User: Which surface of TFB5, a subunit of general transcription and DNA repair factor IIH, does this nanobody cover?

Target: MVHATKGVLVTCDATMKQFLLFLDKEHHFIIKDLDETHLLVDAAKATLIQEKMNEMYEENTYVPIKTDN

Starting nanobody: QVQLQESGGGLVQAGGSLRLSCTVSGRSFSDSFMGWFRQAAGKGREFVAAMFIDGGNTYHTDSVKGRFTISKDSAKNTMYLQMNSLKPEDTAVYYCAHVDLSDPNPNPIYEFNWGQGTQVTVSS

A model of the two together, with the target as the first chain:
């Protein structure tokens, strides 16, 4: 299988961003911290990041994309 | 479907300059995040520079900061990478990347669309 890696732009609210910055200390996926609500992430880690974000969303009853910052 | 047309690559001596272009059709240019990545032979694809087209904020990797400048011409639906003071280690295939931000998307993760790449070769 050919690894056709696409770039990944992640949108997040302030709480999610703090969570992702914490995870980055161990998993090292952030290519560039863009601004308060955007990160550029290693495409190889996109599945891991999605899983971690989904787990956090499921623990909260609110959908972060609609955001209640 | 987005179409990305890269140009401007070539052979240049160390210390020289090139300007890469990437023209977007089929999807929004103004409501997008765009950038340049590069891949040297035998290596993975590396981030070089990016920008939010509408907002104008730009980002560069440390090794090119001060030498490369990302910019745009919205009338031409084109993003540029001005590469100055080129070094042999800048030799790579440079890829244009585009994320369409105009569509509503509940998924917080946006995948890039890639161009075909343009070769930059810097001789010593």
């Amino acid at each position: 299988m050919v690894h056709a890696t696409k770039g990944v732009l992640v949108t997040c609210d302030a709480t999610m961003k703090q969570f992702l910055l914490f995870l980055d200390k161990e998993h090292h996926f952030i290519i560039k911290d863009l601004d308060e609500t955007h990160l550029l992430v290693d495409a190889a880690k996109a599945t891991l990041i999605q899983e971690k974000m989904n787990e956090m969303y499921e623990e909260n009853t609110y959908v972060p994309i609609k955001t209640d910052n | 479907q987005v179409q990305l047309q890269e140009s401007g690559g070539g052979l240049v001596q160390a210390g020289g300059s090139l300007r890469l272009s990437c023209t977007v059709s089929g999807r929004s240019f103004s409501d997008s995040f765009m950038g340049w990545f590069r891949q040297a032979a035998g290596k993975g694809r590396e981030f070089v520079a990016a920008m939010f087209i509408d907002g104008g904020n730009t980002y560069h990797t440390d090794s090119v900061k001060g030498r490369f400048t990302i910019s745009k011409d919205s009338a031409k639906n084109t993003m540029y990478l001005q590469m100055n003071s080129l070094k042999p280690e800048d030799t790579a295939v440079y890829y244009c990347a585009h994320v369409d931000l105009s569509d509503p998307n509940p998924n917080p993760i946006y995948e890039f669309n890639w161009g075909q790449g343009t070769q930059v070769t810097v001789s010593s």

Advisor: It covers a largely hydrophobic face of the target's strands and part of a neighboring helix, using its CDR loops and framework. All structures and binding effects here are computed, not measured. Numbering is sequential along each chain, with no antibody scheme.

User: Taking the start as the running best, evaluate the effect of F112L on affinity.

Advisor: No discernible effect is predicted, so the mutation is not kept. In CDR3, leucine rests against target G7 and L40 as phenylalanine does, adding a backbone hydrogen bond to G7. Either hydrophobic side chain seems adequate.

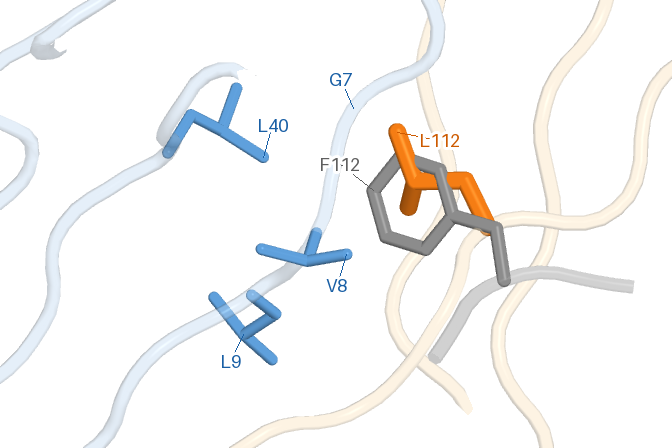
F112L beside target G7, V8, L9 and L40, with the old side chain gray, the new one orange and target residues blue. These views use one predicted model apiece and draw its polar contacts as dashes; the text goes by what most predictions agree on, which may be fewer bonds.

User: Is F33N+F112Y worth pursuing?

Advisor: No, it is predicted to bind worse. F33 in CDR1 covers target L9 and L34, and binder F112 covers target G7 and L40, but the variant cannot be placed reliably. Added polarity may suit these hydrophobic spots poorly, though neither mutation is isolated.

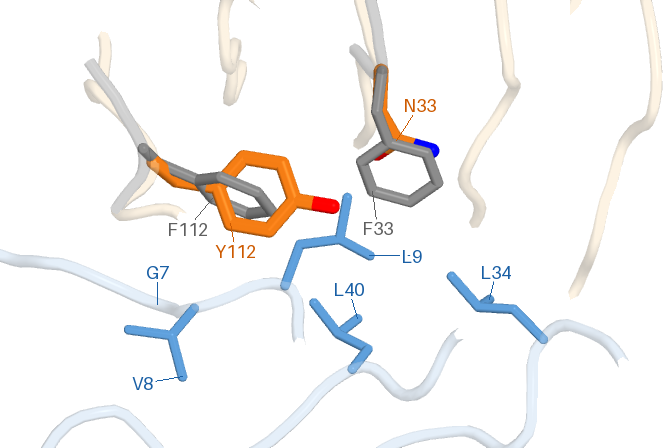
F33N+F112Y near target G7, V8, L9, L34 and L40.

User: What affinity change is expected for L101W?

Advisor: A predicted decrease. L101 in CDR3 only grazes target L9, whereas tryptophan lies against L9 and T11. Other contacts appear too, but binder Y110 stops resting on target T11, so the larger ring may crowd its neighbor.

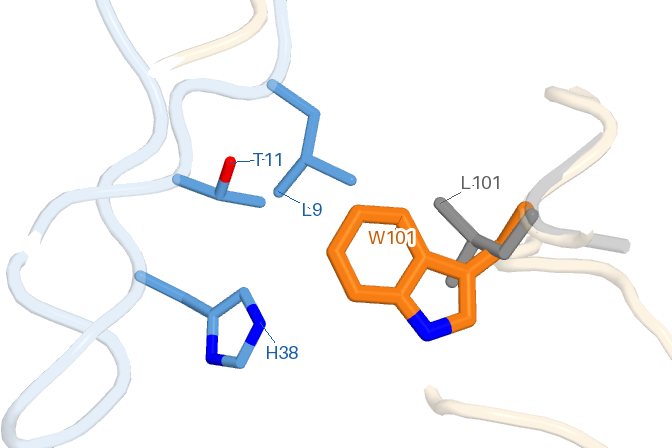
L101W with target L9, T11 and H38.

User: Is F52V+F112P harmful or helpful to the complex?

Advisor: Very harmful, by prediction. F52 in CDR2 originally meets target L9, L34 and H38, and binder F112 meets target G7 and L40; the variant has no dependable placement. Valine offers less surface and proline restricts the backbone, so either could be responsible.

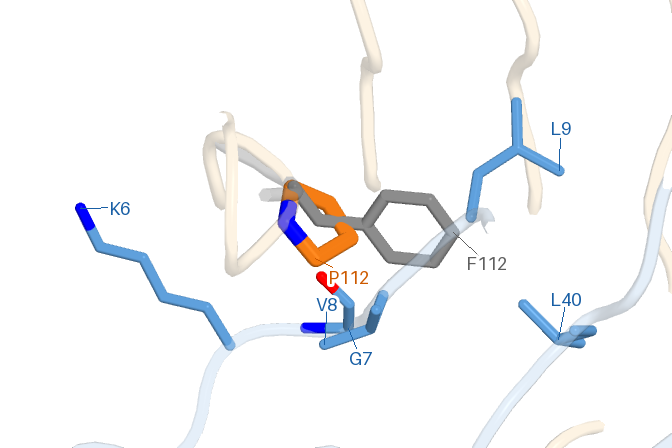
F112P, with the variant laid onto the earlier pose, near target K6, G7, V8, L9 and L40.

User: How does Y59G affect affinity?

Advisor: Predicted affinity decreases. Y59 in CDR2 leans on target K32 and L34, and with glycine the binding arrangement becomes uncertain. Losing the ring plausibly removes useful support.

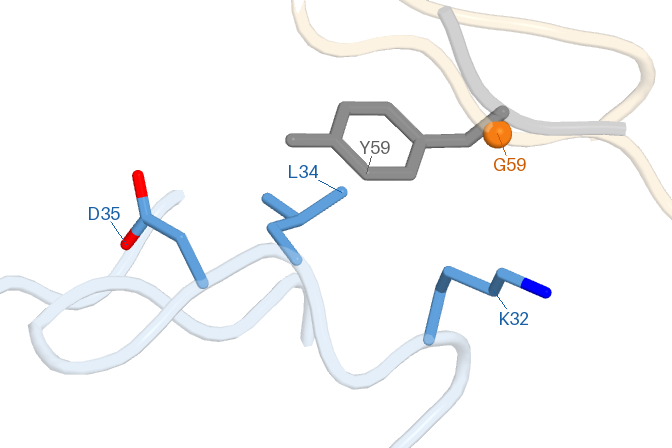
Y59G beside target K32, L34 and D35.

User: Is L101I worth pursuing?

Advisor: Not for binding, which is predicted to stay about the same. Like leucine, isoleucine merely brushes target L9, consistent with a peripheral position.

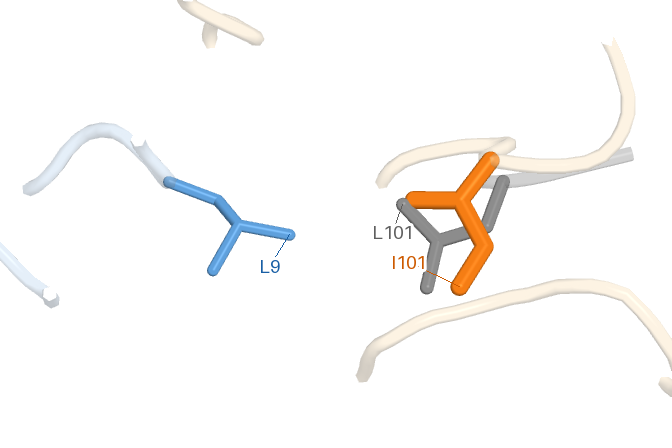
L101I next to target L9.

User: What is the expected affinity change for Y59R?

Advisor: A computed decrease. Arginine retains the contacts with target K32 and L34 and adds a hydrogen bond to the L34 backbone. Further contacts form elsewhere, so the contacts do not explain this loss.

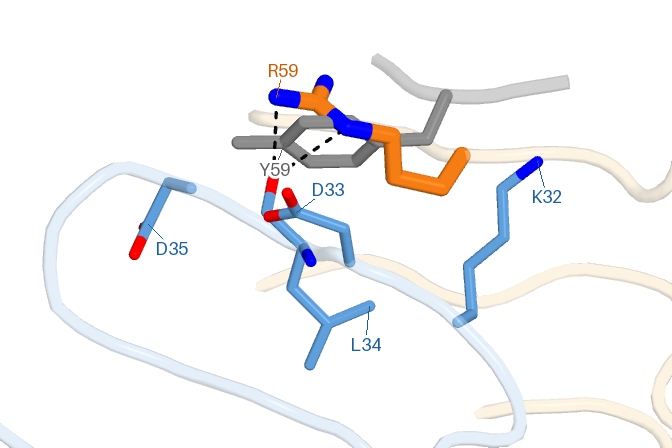
Y59R with target K32, D33, L34 and D35.

User: Does Y110R help or harm the complex?

Advisor: It is predicted to help, and becomes the running best. This CDR3 position keeps its backbone hydrogen bond with target L9, but trades the ring's packing against L9 and T11 for a hydrogen bond to T11. A polar partner may suit that threonine's hydroxyl. Nearby, binder I109 reaches target I49, while binder P108 loses a hydrogen bond to target T11.

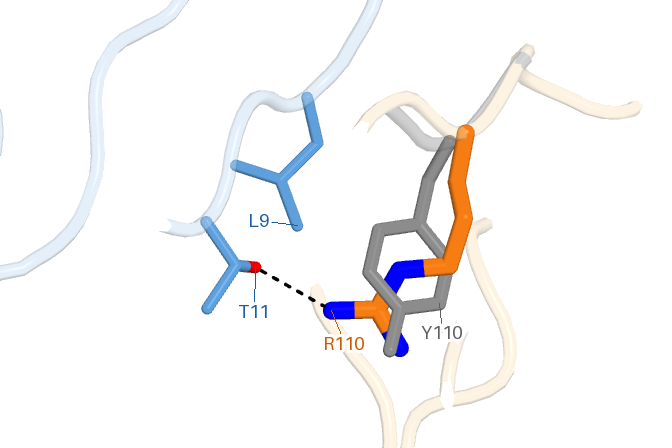
Y110R beside target L9 and T11.

User: With Y110R carried forward, evaluate Y59H+F112V.

Advisor: Modelled affinity falls. Histidine keeps the packing and hydrogen bond with target L34 but leaves K32. Valine gains target V8 and a backbone bond to G7 but gives up L40. Both smaller side chains may lack reach, though this trial cannot separate them.

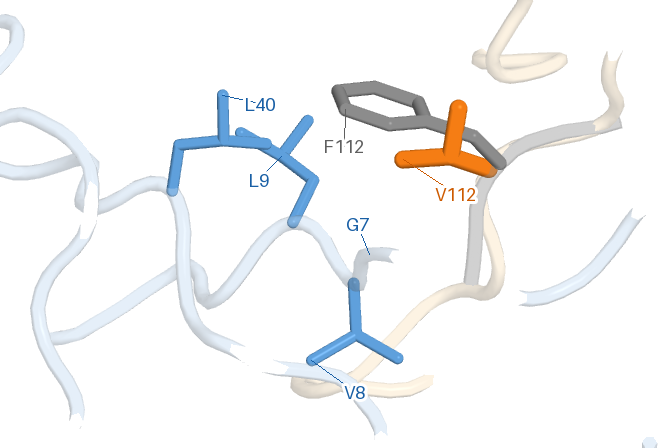
F112V, with the old binder laid onto the new pose, near target G7, V8, L9 and L40.

User: Is N105G+P108V worth pursuing?

Advisor: Yes, it is predicted to bind better, and both CDR3 mutations join the running best. Position 105 goes from no stable contact to skimming target T11. Valine preserves proline's backbone bond with T11 and adds packing there and on P64 and K66 in the target's tail. Binder N107 also gains hydrogen bonds to target D13. A more flexible loop may settle better, but the credit belongs to the pair.

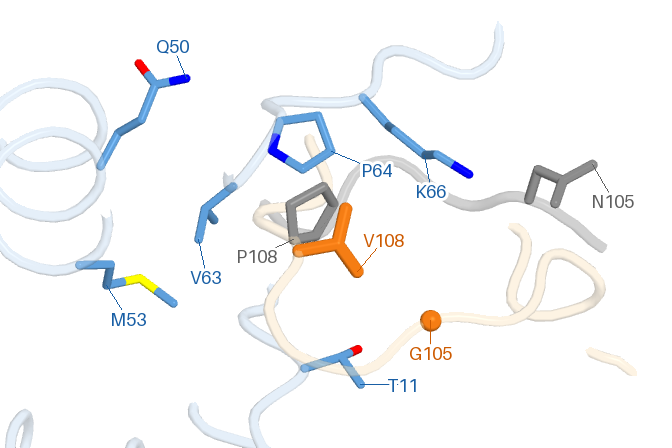
N105G+P108V among target T11, Q50, M53, V63, P64 and K66.

User: What affinity change should I expect from D100E+V108F?

Advisor: A large predicted decrease. D100 in CDR3 makes a backbone hydrogen bond to target D68 despite their like charges; glutamate holds no lasting contact. Phenylalanine keeps the backbone bond with target T11 but loses valine's packing against T11, P64 and K66. Together, the larger residues seem to loosen the hold on the tail.

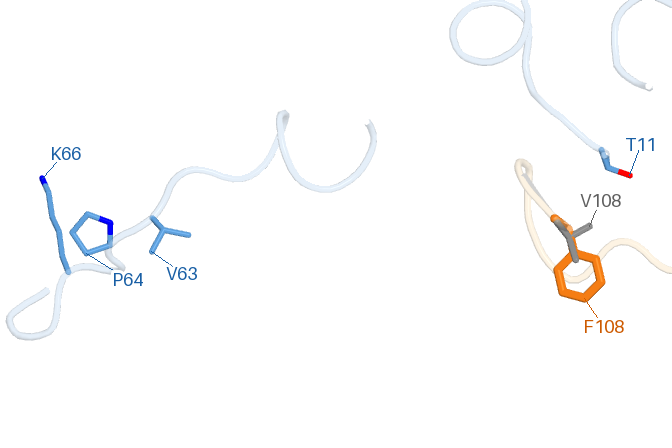
V108F near target T11, V63, P64 and K66.

User: Is I109V harmful or helpful?

Advisor: Harmful, according to the prediction. I109 in CDR3 nestles among target V8, I49, Q50, M53, V63 and I65. Valine keeps the backbone bonds to target P64 and K66, but its packing shrinks to V8 and I65. One carbon shorter, it apparently cannot reach the helix.

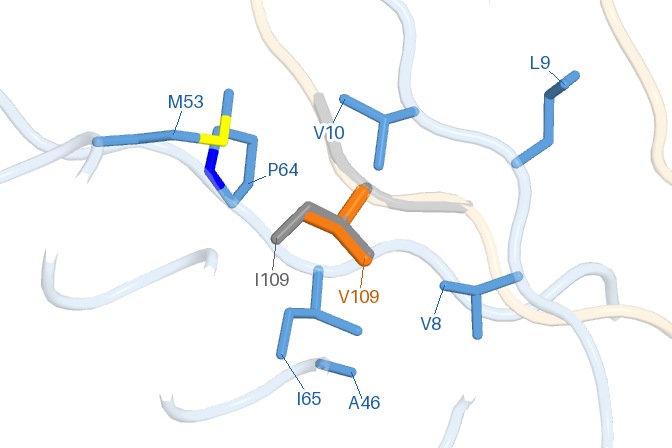
I109V among target V8, L9, V10, A46, M53, P64 and I65.

User: Evaluate the effect of R110M on affinity.

Advisor: Predicted affinity drops sharply. Methionine keeps the backbone bond and packing with target L9, and touches T11 without arginine's hydrogen bond. It also removes a positive charge near target K66, yet still loses. As with tyrosine, packing against T11 seems a poor substitute for that bond.

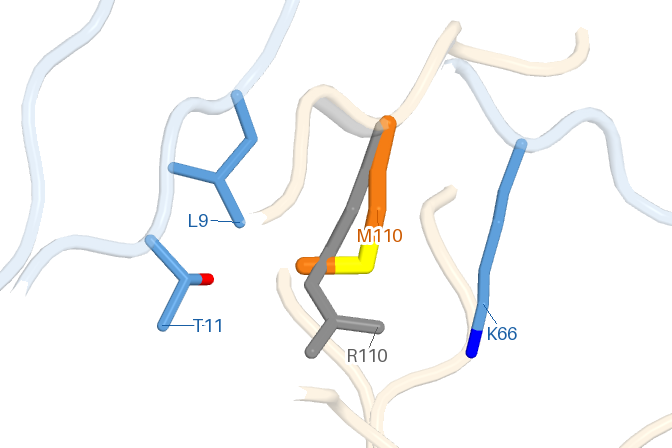
R110M beside target L9, T11 and K66.

User: Is G105R+V108P worth pursuing?

Advisor: No, its predicted binding is far worse. Arginine finds no steady partner where glycine skims target T11. Proline keeps the backbone bond to T11 but exchanges valine's packing on target T11, P64 and K66 for M53. The binder shifts, and its N107 loses the hydrogen bonds to target D13. Loop shape probably matters, though again both positions change together.

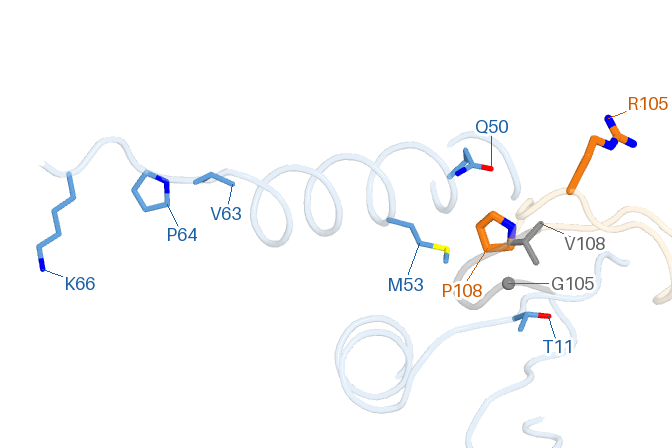
G105R+V108P among target T11, Q50, M53, V63, P64 and K66.

User: What is the expected affinity change for D103N?

Advisor: A predicted decrease. D103 in CDR3 forms a salt bridge with target K66, while asparagine makes no persistent contact. Binder V108 also slips off target P64 and K66. Since the size hardly changes, the lost charge is the likely cause.

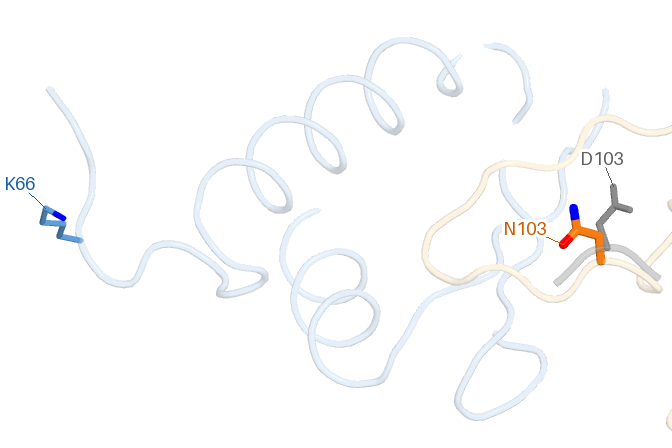
D103N next to target K66.

User: Does I109T+N113Y harm or help the complex?

Advisor: It is predicted to harm it greatly. Threonine contacts and hydrogen-bonds to target Q50, but loses isoleucine's hydrophobic neighbors and backbone bonds to the tail. Further along CDR3, tyrosine loses asparagine's contact with target D68. Binder F52 and Y59 also lose interactions with target L34. A polar residue in a greasy pocket is a plausible cause, but N113Y may contribute.

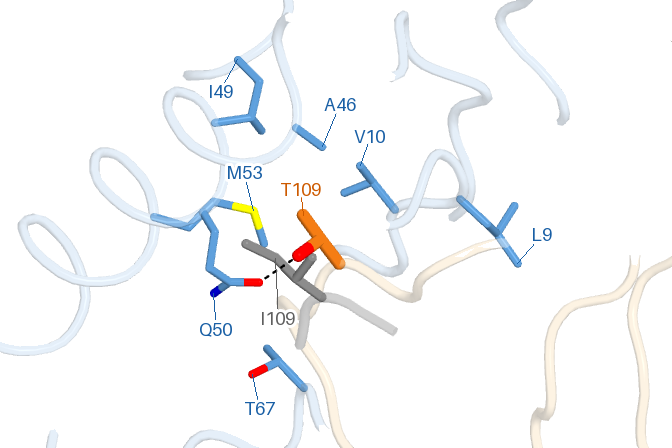
I109T among target L9, V10, A46, I49, Q50, M53 and T67.

User: Which design is best overall?

Advisor: The one carrying N105G+P108V+Y110R. It is predicted to bind far better than the start, with moderate confidence in its modelled interface.

Final nanobody: QVQLQESGGGLVQAGGSLRLSCTVSGRSFSDSFMGWFRQAAGKGREFVAAMFIDGGNTYHTDSVKGRFTISKDSAKNTMYLQMNSLKPEDTAVYYCAHVDLSDPGPNVIREFNWGQGTQVTVSS

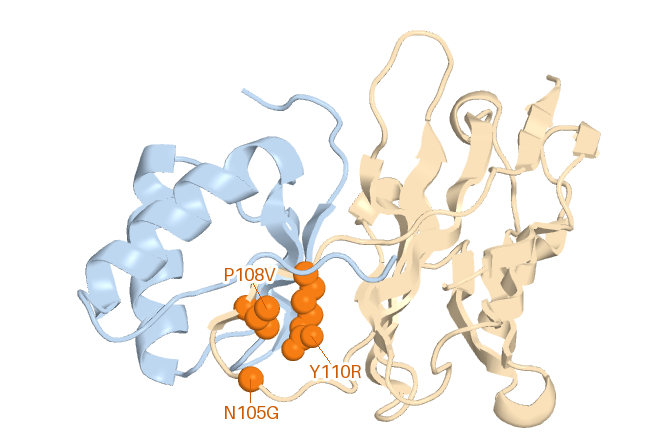
The final complex, with the target pale blue, the binder pale orange and side chains that differ from the start as orange spheres.

User: What does this target want from a binder?

Advisor: The predictions favor a CDR3 whose backbone pairs with the target strand at L9 and T11 and with the tail at P64 and K66. Within that loop, they favor isoleucine at 109 to fill the hydrophobic pocket, arginine at 110 to hydrogen-bond to target T11, a negative charge at 103 facing target K66, and G105 together with V108.

Around it, binder F33, F37, F47, F52 and F112 cover the patch formed by target L9, L34 and L40. Leucine also serves at 112 in the starting design, and tyrosine fares best of the residues tried at 59.

The predictions disfavor shortening binder I109, neutralizing D103, methionine at 110 and a bulky ring at 101. Shrinking F33 or F52 and enlarging V108 also look risky, though that evidence comes only from paired mutations.